Engineer: How does a nanobody grip a surface where greasy side chains and exposed backbone lie among charged groups? That is the problem at this site on an Lrp/AsnC family transcriptional regulator from Candidatus Bathyarchaeota.

The target sequence is MPIAFVLINAEIGSEGEVLQALRDIEGIEEAYSVYGVYDIVAKVKAESMDKLKDIVTWRIRRLNKVRSTLTMIVIEEMQR

The starting nanobody, numbered sequentially rather than by an antibody scheme, is EVQLVESGGGLVQAGGSLRLSCVASGIDVGYYPLAWYRQPPGNERDWVATIVGNRLYYADSVKGRFTVSRDNAKNTLYLQMNSLEPEDTATYYCWDWEYDIWGQGTLVTVSS

Here is the predicted structure of the unmutated complex.
């Protein structure tokens, strides 16, 4: 199943609101508020690349108070 | 500024082949995830294929018939379409994951 990490910048002071709004989005497996150039990192998993695109473009990027995003698509996972 | 320009569309008979091109500027096709979409007349855009690094993903309807490739020296993404069917008639678009940029599209018409 395709996986992406989406780095999210929120409007100042809205980081918590955005983090909570991610809970309502199907396909977000994990999300973390972080300290750095971006405010939030979300792990998104979907059944296909098209479904992954819909989550990122129509759900995440259209959230209220989201200023910008950067999407990194997983090519390979470390095997243990 | 990121731009994507599709070309290579035209009229082709069922069973035929056609190769589409998407020339990128402002991004490097070798590093940025890119996709092909198509919009049949009177319908919404449907996903066709995605390329991410060395991984290729295809819609079930085109698997085995369509192939995505790229030429990094020309900064160009290709869609090779074989065994074309009338249902493949659509405007084909190149799309960029990172900047959410679409090209203008190129029309493919498959006649029976």
């Amino acid at each position: 199943m395709p996986i992406a990490f989406v780095l999210i910048n929120a409007e100042i002071g809205s980081e918590g609101e955005v983090l909570q709004a991610l809970r309502d989005i199907e396909g977000i497996e994990e999300a973390y508020s972080v300290y750095g150039v971006y405010d939030i990192v979300a792990k998104v998993k979907a059944e296909s690349m098209d479904k992954l695109k819909d989550i990122v473009t129509w759900r995440i990027r259209r959230l209220n108070k989201v200023r910008s995003t950067l999407t990194m698509i997983v090519i390979e996972e470390m095997q243990r | 500024e990121v731009q994507l320009v599709e070309s290579g569309g035209g009229l082709v008979q069922a069973g035929g082949s056609l190769r589409l091109s998407c020339v990128a500027s402002g991004i490097d096709v070798g590093y940025y995830p890119l996709a092909w979409y198509r919009q049949p007349p009177g319908n919404e855009r449907d996903w066709v294929a995605t390329i991410v690094g060395n991984r290729l993903y295809y819609a079930d309807s085109v698997k085995g018939r369509f192939t995505v490739s790229r030429d990094n020296a020309k900064n160009t993404l290709y869609l090779q379409m074989n065994s074309l069917e009338p249902e493949d008639t659509a405007t084909y678009y190149c799309w960029d994951w990172e900047y959410d940029i679409w090209g203008q599209g190129t029309l493919v018409t498959v006649s029976s």

Analyst: Every structure and outcome here comes from a prediction model, with no binding measured. The target offers a helical stretch with Met49, Asp50, Leu52, Lys53, Val56, Thr57 and Arg61, a strand with Leu70, Thr71 and Ile73, and a loop with Ile75.

Engineer: Take P33A, V52I, R55N and W97H together. Binder Pro33 touches target Ile73, Val52 touches Ile73 and Ile75, and Arg55 holds Ile75. CDR3's Trp97 lies against target Met49, Leu52, Lys53, Val56, Thr71 and Ile73. What happens?

Analyst: Predicted binding is reduced, and no reliable pose emerges. Smaller, more polar histidine may cover Trp97's patch poorly, but the changes cannot be separated.

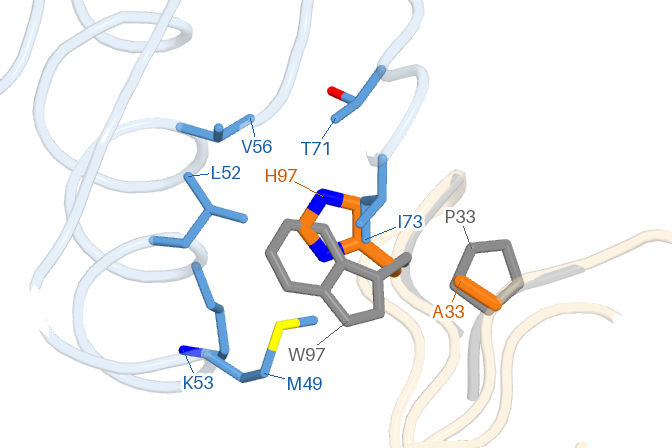
W97H and P33A near target Met49, Lys53 and Ile73, with old side chains gray, new ones orange and target residues blue. Here and below, any dashes link polar atoms that lie close in one sampled model; the description keeps to bonds found in a majority of the models.

Engineer: And G30E, at a CDR1 glycine with no steady target contact?

Analyst: Predicted binding is essentially unchanged. Glutamate finds no partner either, so we keep the starting sequence as the working design.

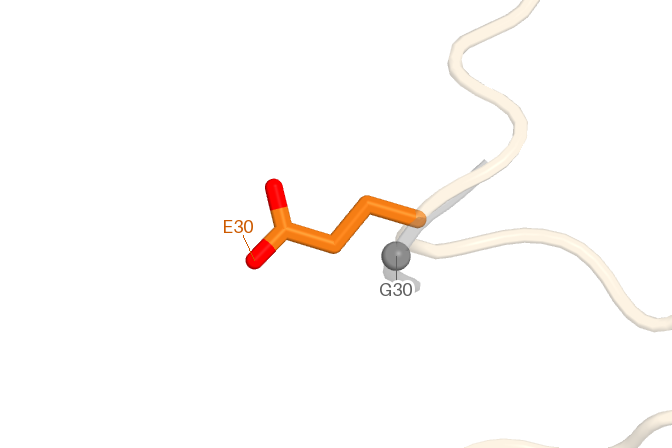
G30E, with no target residue close enough to draw.

Engineer: CDR3's Asp100 only grazes target Thr57 and Arg61. What about D100G?

Analyst: It is predicted to impair binding and leaves the pose uncertain. Such light contacts explain little, though glycine may loosen the loop or remove useful charge.

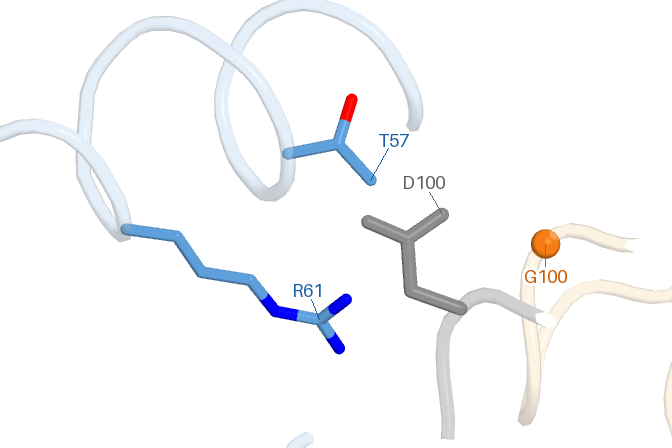
D100G near target Thr57 and Arg61.

Engineer: Binder Glu98 rests on target Leu70 and hydrogen bonds to Thr71's backbone. How does E98L fare?

Analyst: Predicted binding is reduced, with no dependable pose. Leucine's side chain cannot hydrogen bond, which may matter beside this strand.

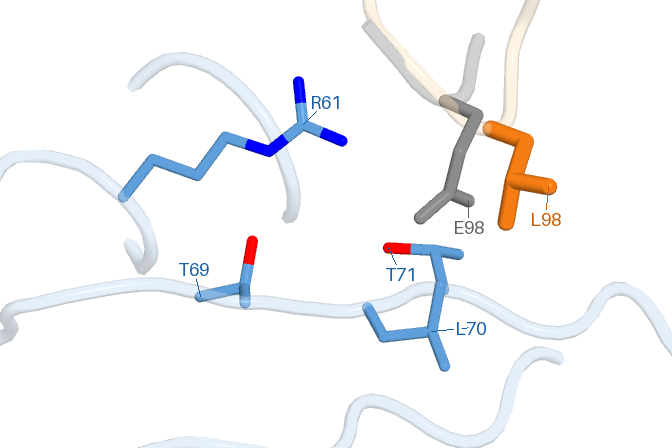
E98L near target Arg61, Leu70 and Thr71.

Engineer: Consider P33W, V52D, R55Y and W97V. The old residues cover target Ile73 and Ile75, with Trp97 also reaching the helix.

Analyst: The set is predicted to impair binding, and the model cannot place the binder confidently. Charge beside the isoleucines and a much smaller residue at binder position 97 are both plausible causes.

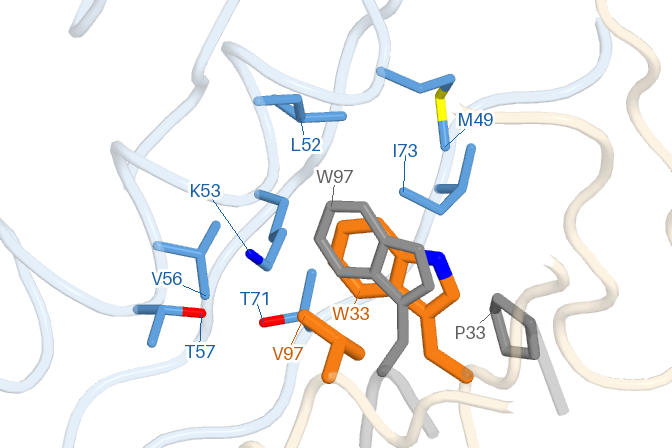
W97V and P33W near target Met49, Lys53 and Ile73.

Engineer: What if E98S puts a small polar residue at the contact with target Leu70 and Thr71?

Analyst: Predicted binding is reduced, again without a settled pose. Since neither serine nor leucine substitutes, glutamate's reach and charge probably both count.

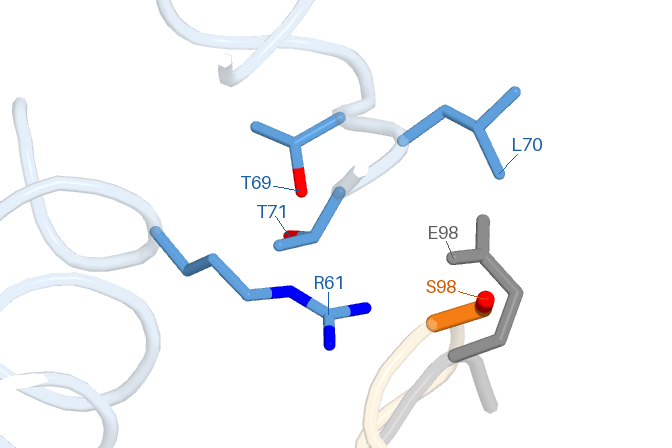
E98S near target Arg61, Leu70 and Thr71.

Engineer: Gly53 in CDR2 makes no lasting contact. What does G53I do?

Analyst: It is predicted to improve binding and joins the working design. The isoleucine packs against target Ile75, and that added nonpolar contact seems to outweigh losing binder Glu98's hydrogen bond to Thr71's backbone.

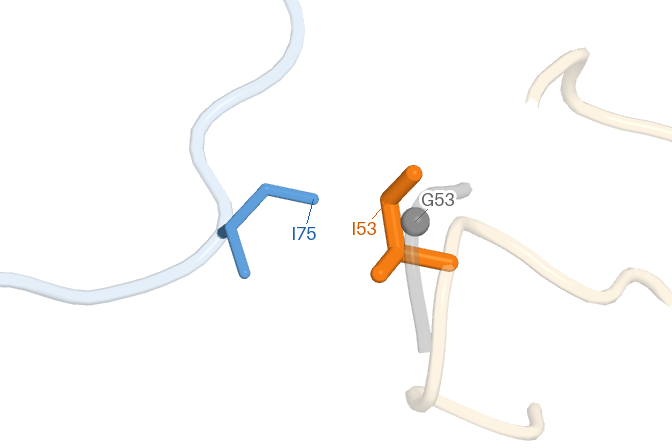
G53I beside target Ile75.

Engineer: Now combine G30E, I53G, N54D and W97F. Binder Gly30 is out of contact, Ile53 touches target Ile75, Asn54 brushes it, and Trp97 spans helix and strand.

Analyst: Predicted binding is about the same, so the working design stays. Binder positions 30, 53 and 54 make no steady contact. Phe97 misses target Met49 and Leu52 but gains Val56 and a hydrogen bond from its backbone to Arg61. Binder Glu98 regains its strand contacts, so gains may offset losses.

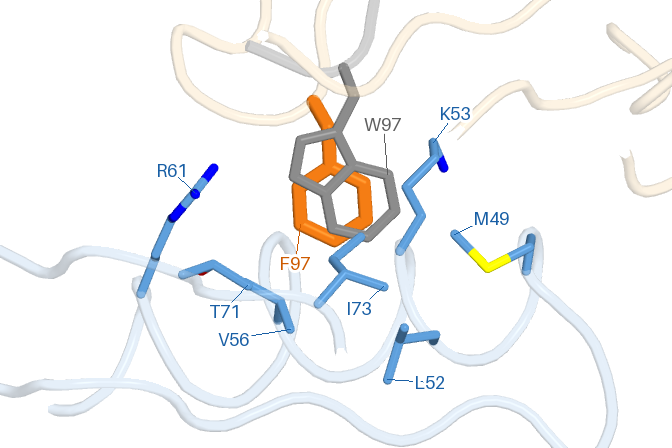
W97F among target Met49, Lys53, Val56 and Ile73.

Engineer: Binder Arg55 hydrogen bonds to target Ile75's backbone. What about R55W?

Analyst: Predicted binding is reduced. Tryptophan keeps that bond and adds packing on Ile75, so the contacts do not explain the decline.

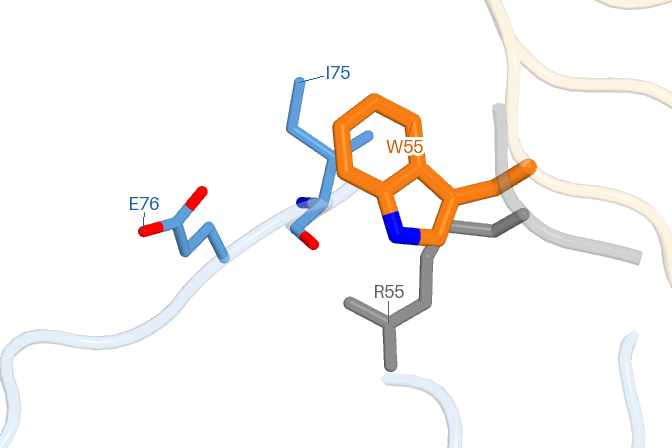
R55W beside target Ile75 and Glu76.

Engineer: CDR2's Tyr57 lies against target Pro2 and Met49. How does Y57K do?

Analyst: It is predicted to impair binding severely, leaving no credible pose. A flexible, charged chain probably covers these nonpolar residues less well than a ring.

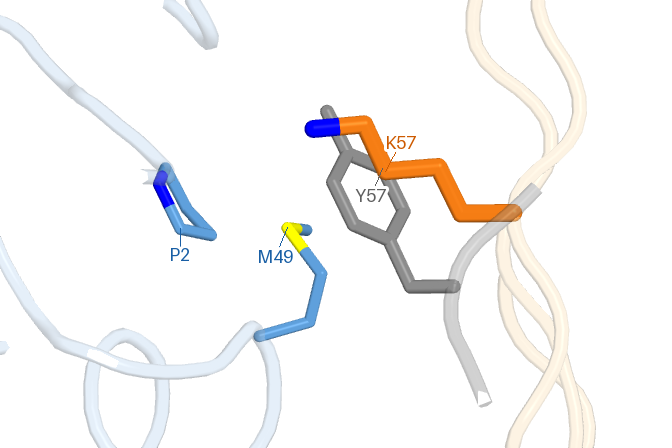
Y57K near target Pro2 and Met49.

Engineer: And Y57N, neutral and shorter, at that same contact?

Analyst: Predicted binding is greatly reduced here too, and the pose is unresolved. That points to the missing ring more than to lysine's charge.

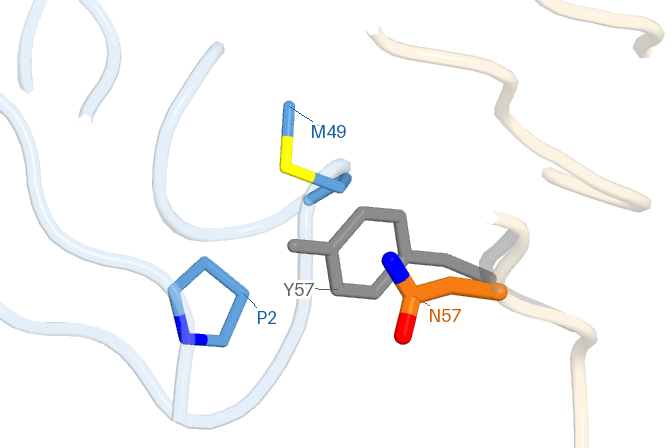
Y57N near target Pro2 and Met49, with the variant laid onto the earlier design's pose.

Engineer: Take P33F, T50W, W95E and W97M. Binder Pro33 meets target Ile73, Thr50 meets Met49, Trp95 meets Lys53, and Trp97 touches all of those.

Analyst: Predicted binding is sharply reduced, with no trustworthy pose. Adding bulk in CDR1 and CDR2 while stripping rings from CDR3 may spoil the fit, though no single change can be blamed.

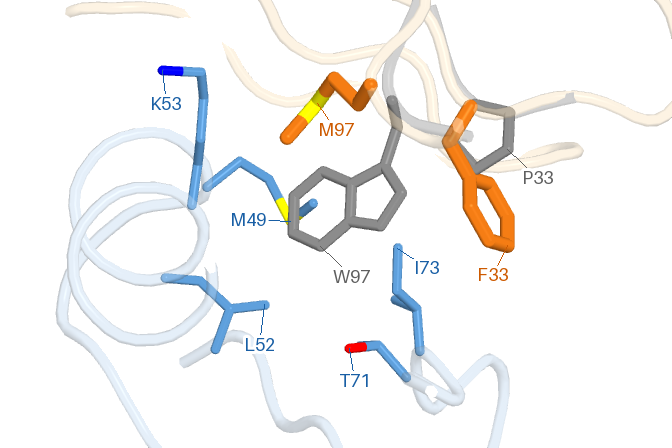
W97M and P33F near target Met49, Lys53 and Ile73, with the variant laid onto the earlier design's pose.

Engineer: What about W95L alone, where the binder's tryptophan packs against target Lys53?

Analyst: It is predicted to improve binding greatly and is carried forward. Leucine still touches Lys53. Binder Trp97 gains a hydrogen bond to target Met49's backbone, and Glu98 gains a salt bridge and, through its backbone, a hydrogen bond with Arg61, although framework Trp47 loses Met49. The smaller side chain may let CDR3 settle closer.

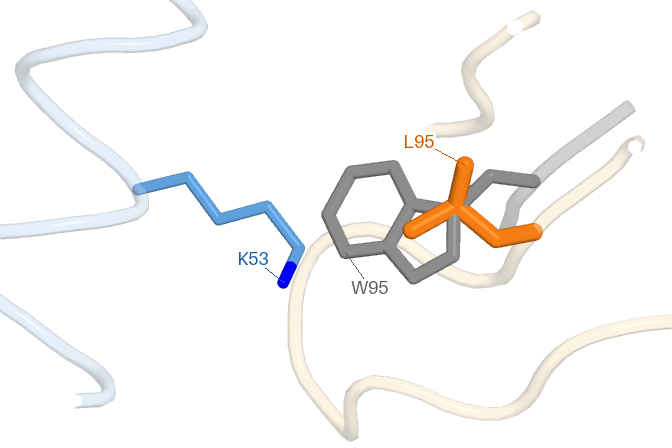
W95L beside target Lys53.

Engineer: Next come V52I, N54G, R55N and W97F. Binder Val52 touches target Ile73 and Ile75, Asn54 is free, Arg55 holds Ile75, and Trp97 has that bond to Met49.

Analyst: Predicted binding is much reduced, and no clear pose forms. Phenylalanine lacks tryptophan's ring NH, which may matter more now, but the CDR2 changes could also be responsible.

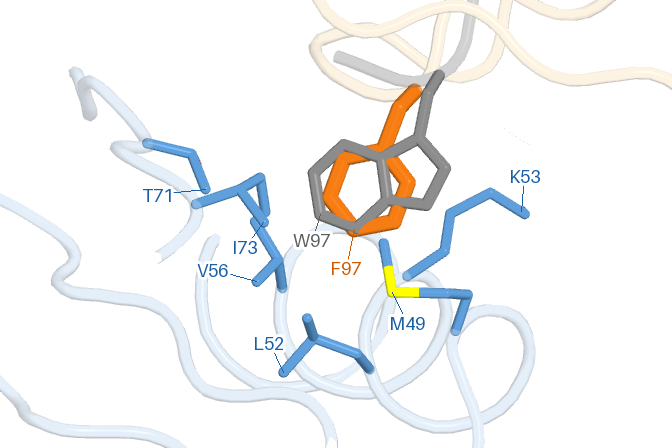
W97F near target Met49, Lys53 and Ile73.

Engineer: How about P33V, I53G, L56I and Y99E? Binder Pro33 touches target Ile73, Ile53 touches Ile75, Leu56 has no steady partner, and Tyr99 skims Arg61.

Analyst: Predicted binding is improved, and this becomes the working design. Val33 keeps the Ile73 contact, while Gly53, Ile56 and Glu99 make no steady contact and binder Val52 loses Ile75. The contacts leave the gain unexplained, but Ile53 is evidently dispensable here.

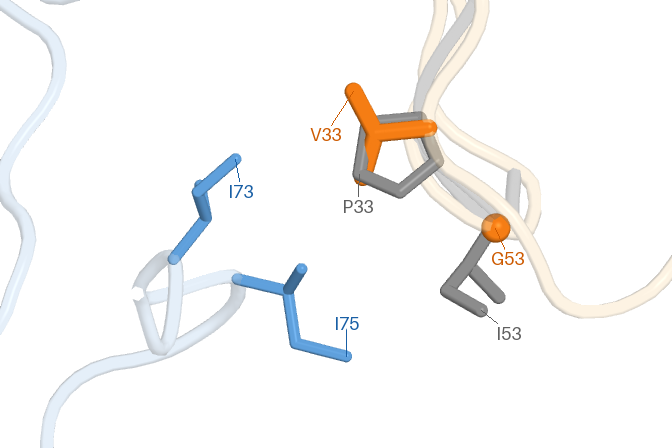
P33V and I53G near target Ile73 and Ile75.

Engineer: Consider Y31L, V33P, V52I and L95W. Binder Tyr31 is out of contact, Val33 and Val52 touch target Ile73, and Leu95 touches Lys53.

Analyst: Together they are predicted to impair binding heavily, with no convincing pose. Restoring Trp95 is a likely contributor, given its earlier comparison with leucine, but the others may add to it.

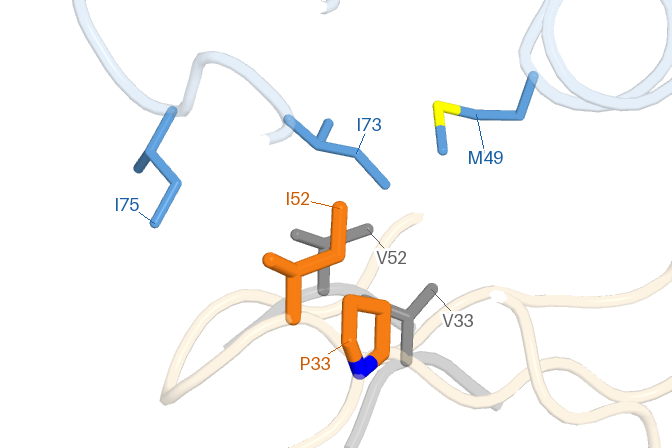
V52I and V33P near target Met49, Ile73 and Ile75.

Engineer: Binder Leu95 sits against target Lys53. What does an opposite charge do, with L95E?

Analyst: Predicted binding is greatly reduced. Glutamate does form a salt bridge with Lys53, and binder Asp100 also packs on that lysine, but Glu98 stops packing on target Thr71. The ion pair may not repay the cost of taking a carboxylate out of water.

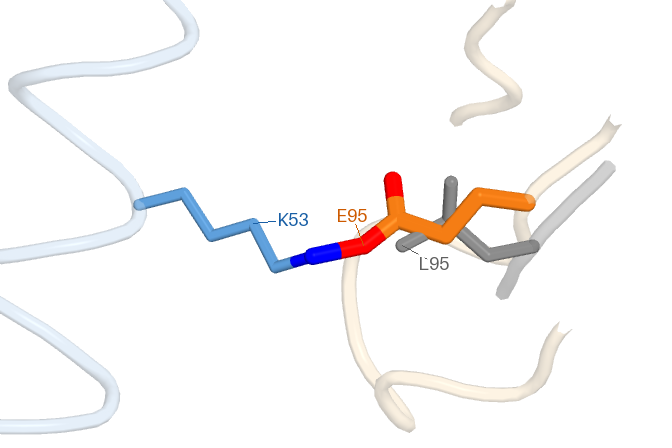
L95E beside target Lys53.

Engineer: And N54D, R55K, L95W and W97F? Binder Asn54 is free, Arg55 now only brushes target Ile75, Leu95 touches Lys53, and Trp97 bonds to Met49 while spanning helix and strand.

Analyst: This variant is predicted to impair binding markedly. Asp54, Lys55 and Trp95 make much the same contacts as their predecessors. Phe97 gains target Val56 but loses Met49 and Leu52, and binder Glu98 loses a hydrogen bond and packing with Thr71. Small gains by binder Tyr37 and Tyr57 apparently cannot compensate for the altered CDR3 fit.

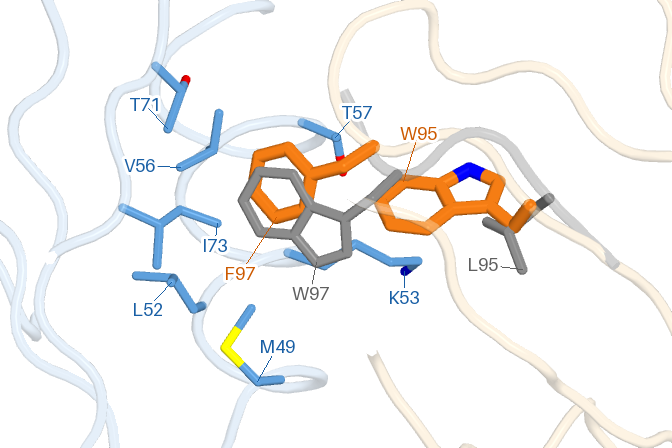
W97F and L95W near target Met49, Lys53 and Thr71.

Engineer: Which design comes out best overall?

Analyst: The one carrying P33V, L56I, W95L and Y99E. Its modelled interface is confident, and predicted binding is greatly improved over the start.

Its sequence is EVQLVESGGGLVQAGGSLRLSCVASGIDVGYYVLAWYRQPPGNERDWVATIVGNRIYYADSVKGRFTVSRDNAKNTLYLQMNSLEPEDTATYYCLDWEEDIWGQGTLVTVSS

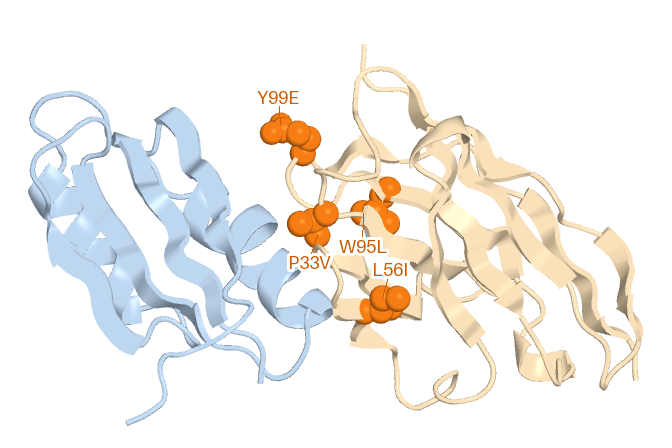
The final complex, with the target pale blue, the binder pale orange and side chains that differ from the start as orange spheres.

Engineer: So what does this target want from a binder?

Analyst: The predictions favor a CDR3 that bridges helix and strand. Binder Trp97 covers target Met49, Leu52, Lys53, Thr71 and Ile73 and hydrogen bonds to Met49's backbone, though it was never changed alone. Beside it, position 95 does best with a medium-sized nonpolar leucine against target Lys53. Acidic residues suit binder positions 98 and 100: Glu98 engages target Arg61 and Thr71, and Asp100 pairs with Lys53.

Around that core, the model favors a ring at binder position 57 against target Met49. Binder Trp47 and Thr50 also touch that methionine, Tyr37 hydrogen bonds to target Asp50, and compact Val33 and Val52 rest on target Ile73.

The predictions argue against tryptophan or glutamate at binder position 95, lysine or asparagine at 57, tryptophan at 55, and removing the acids at 98 or 100. An added contact, even a salt bridge, is not enough to expect tighter binding.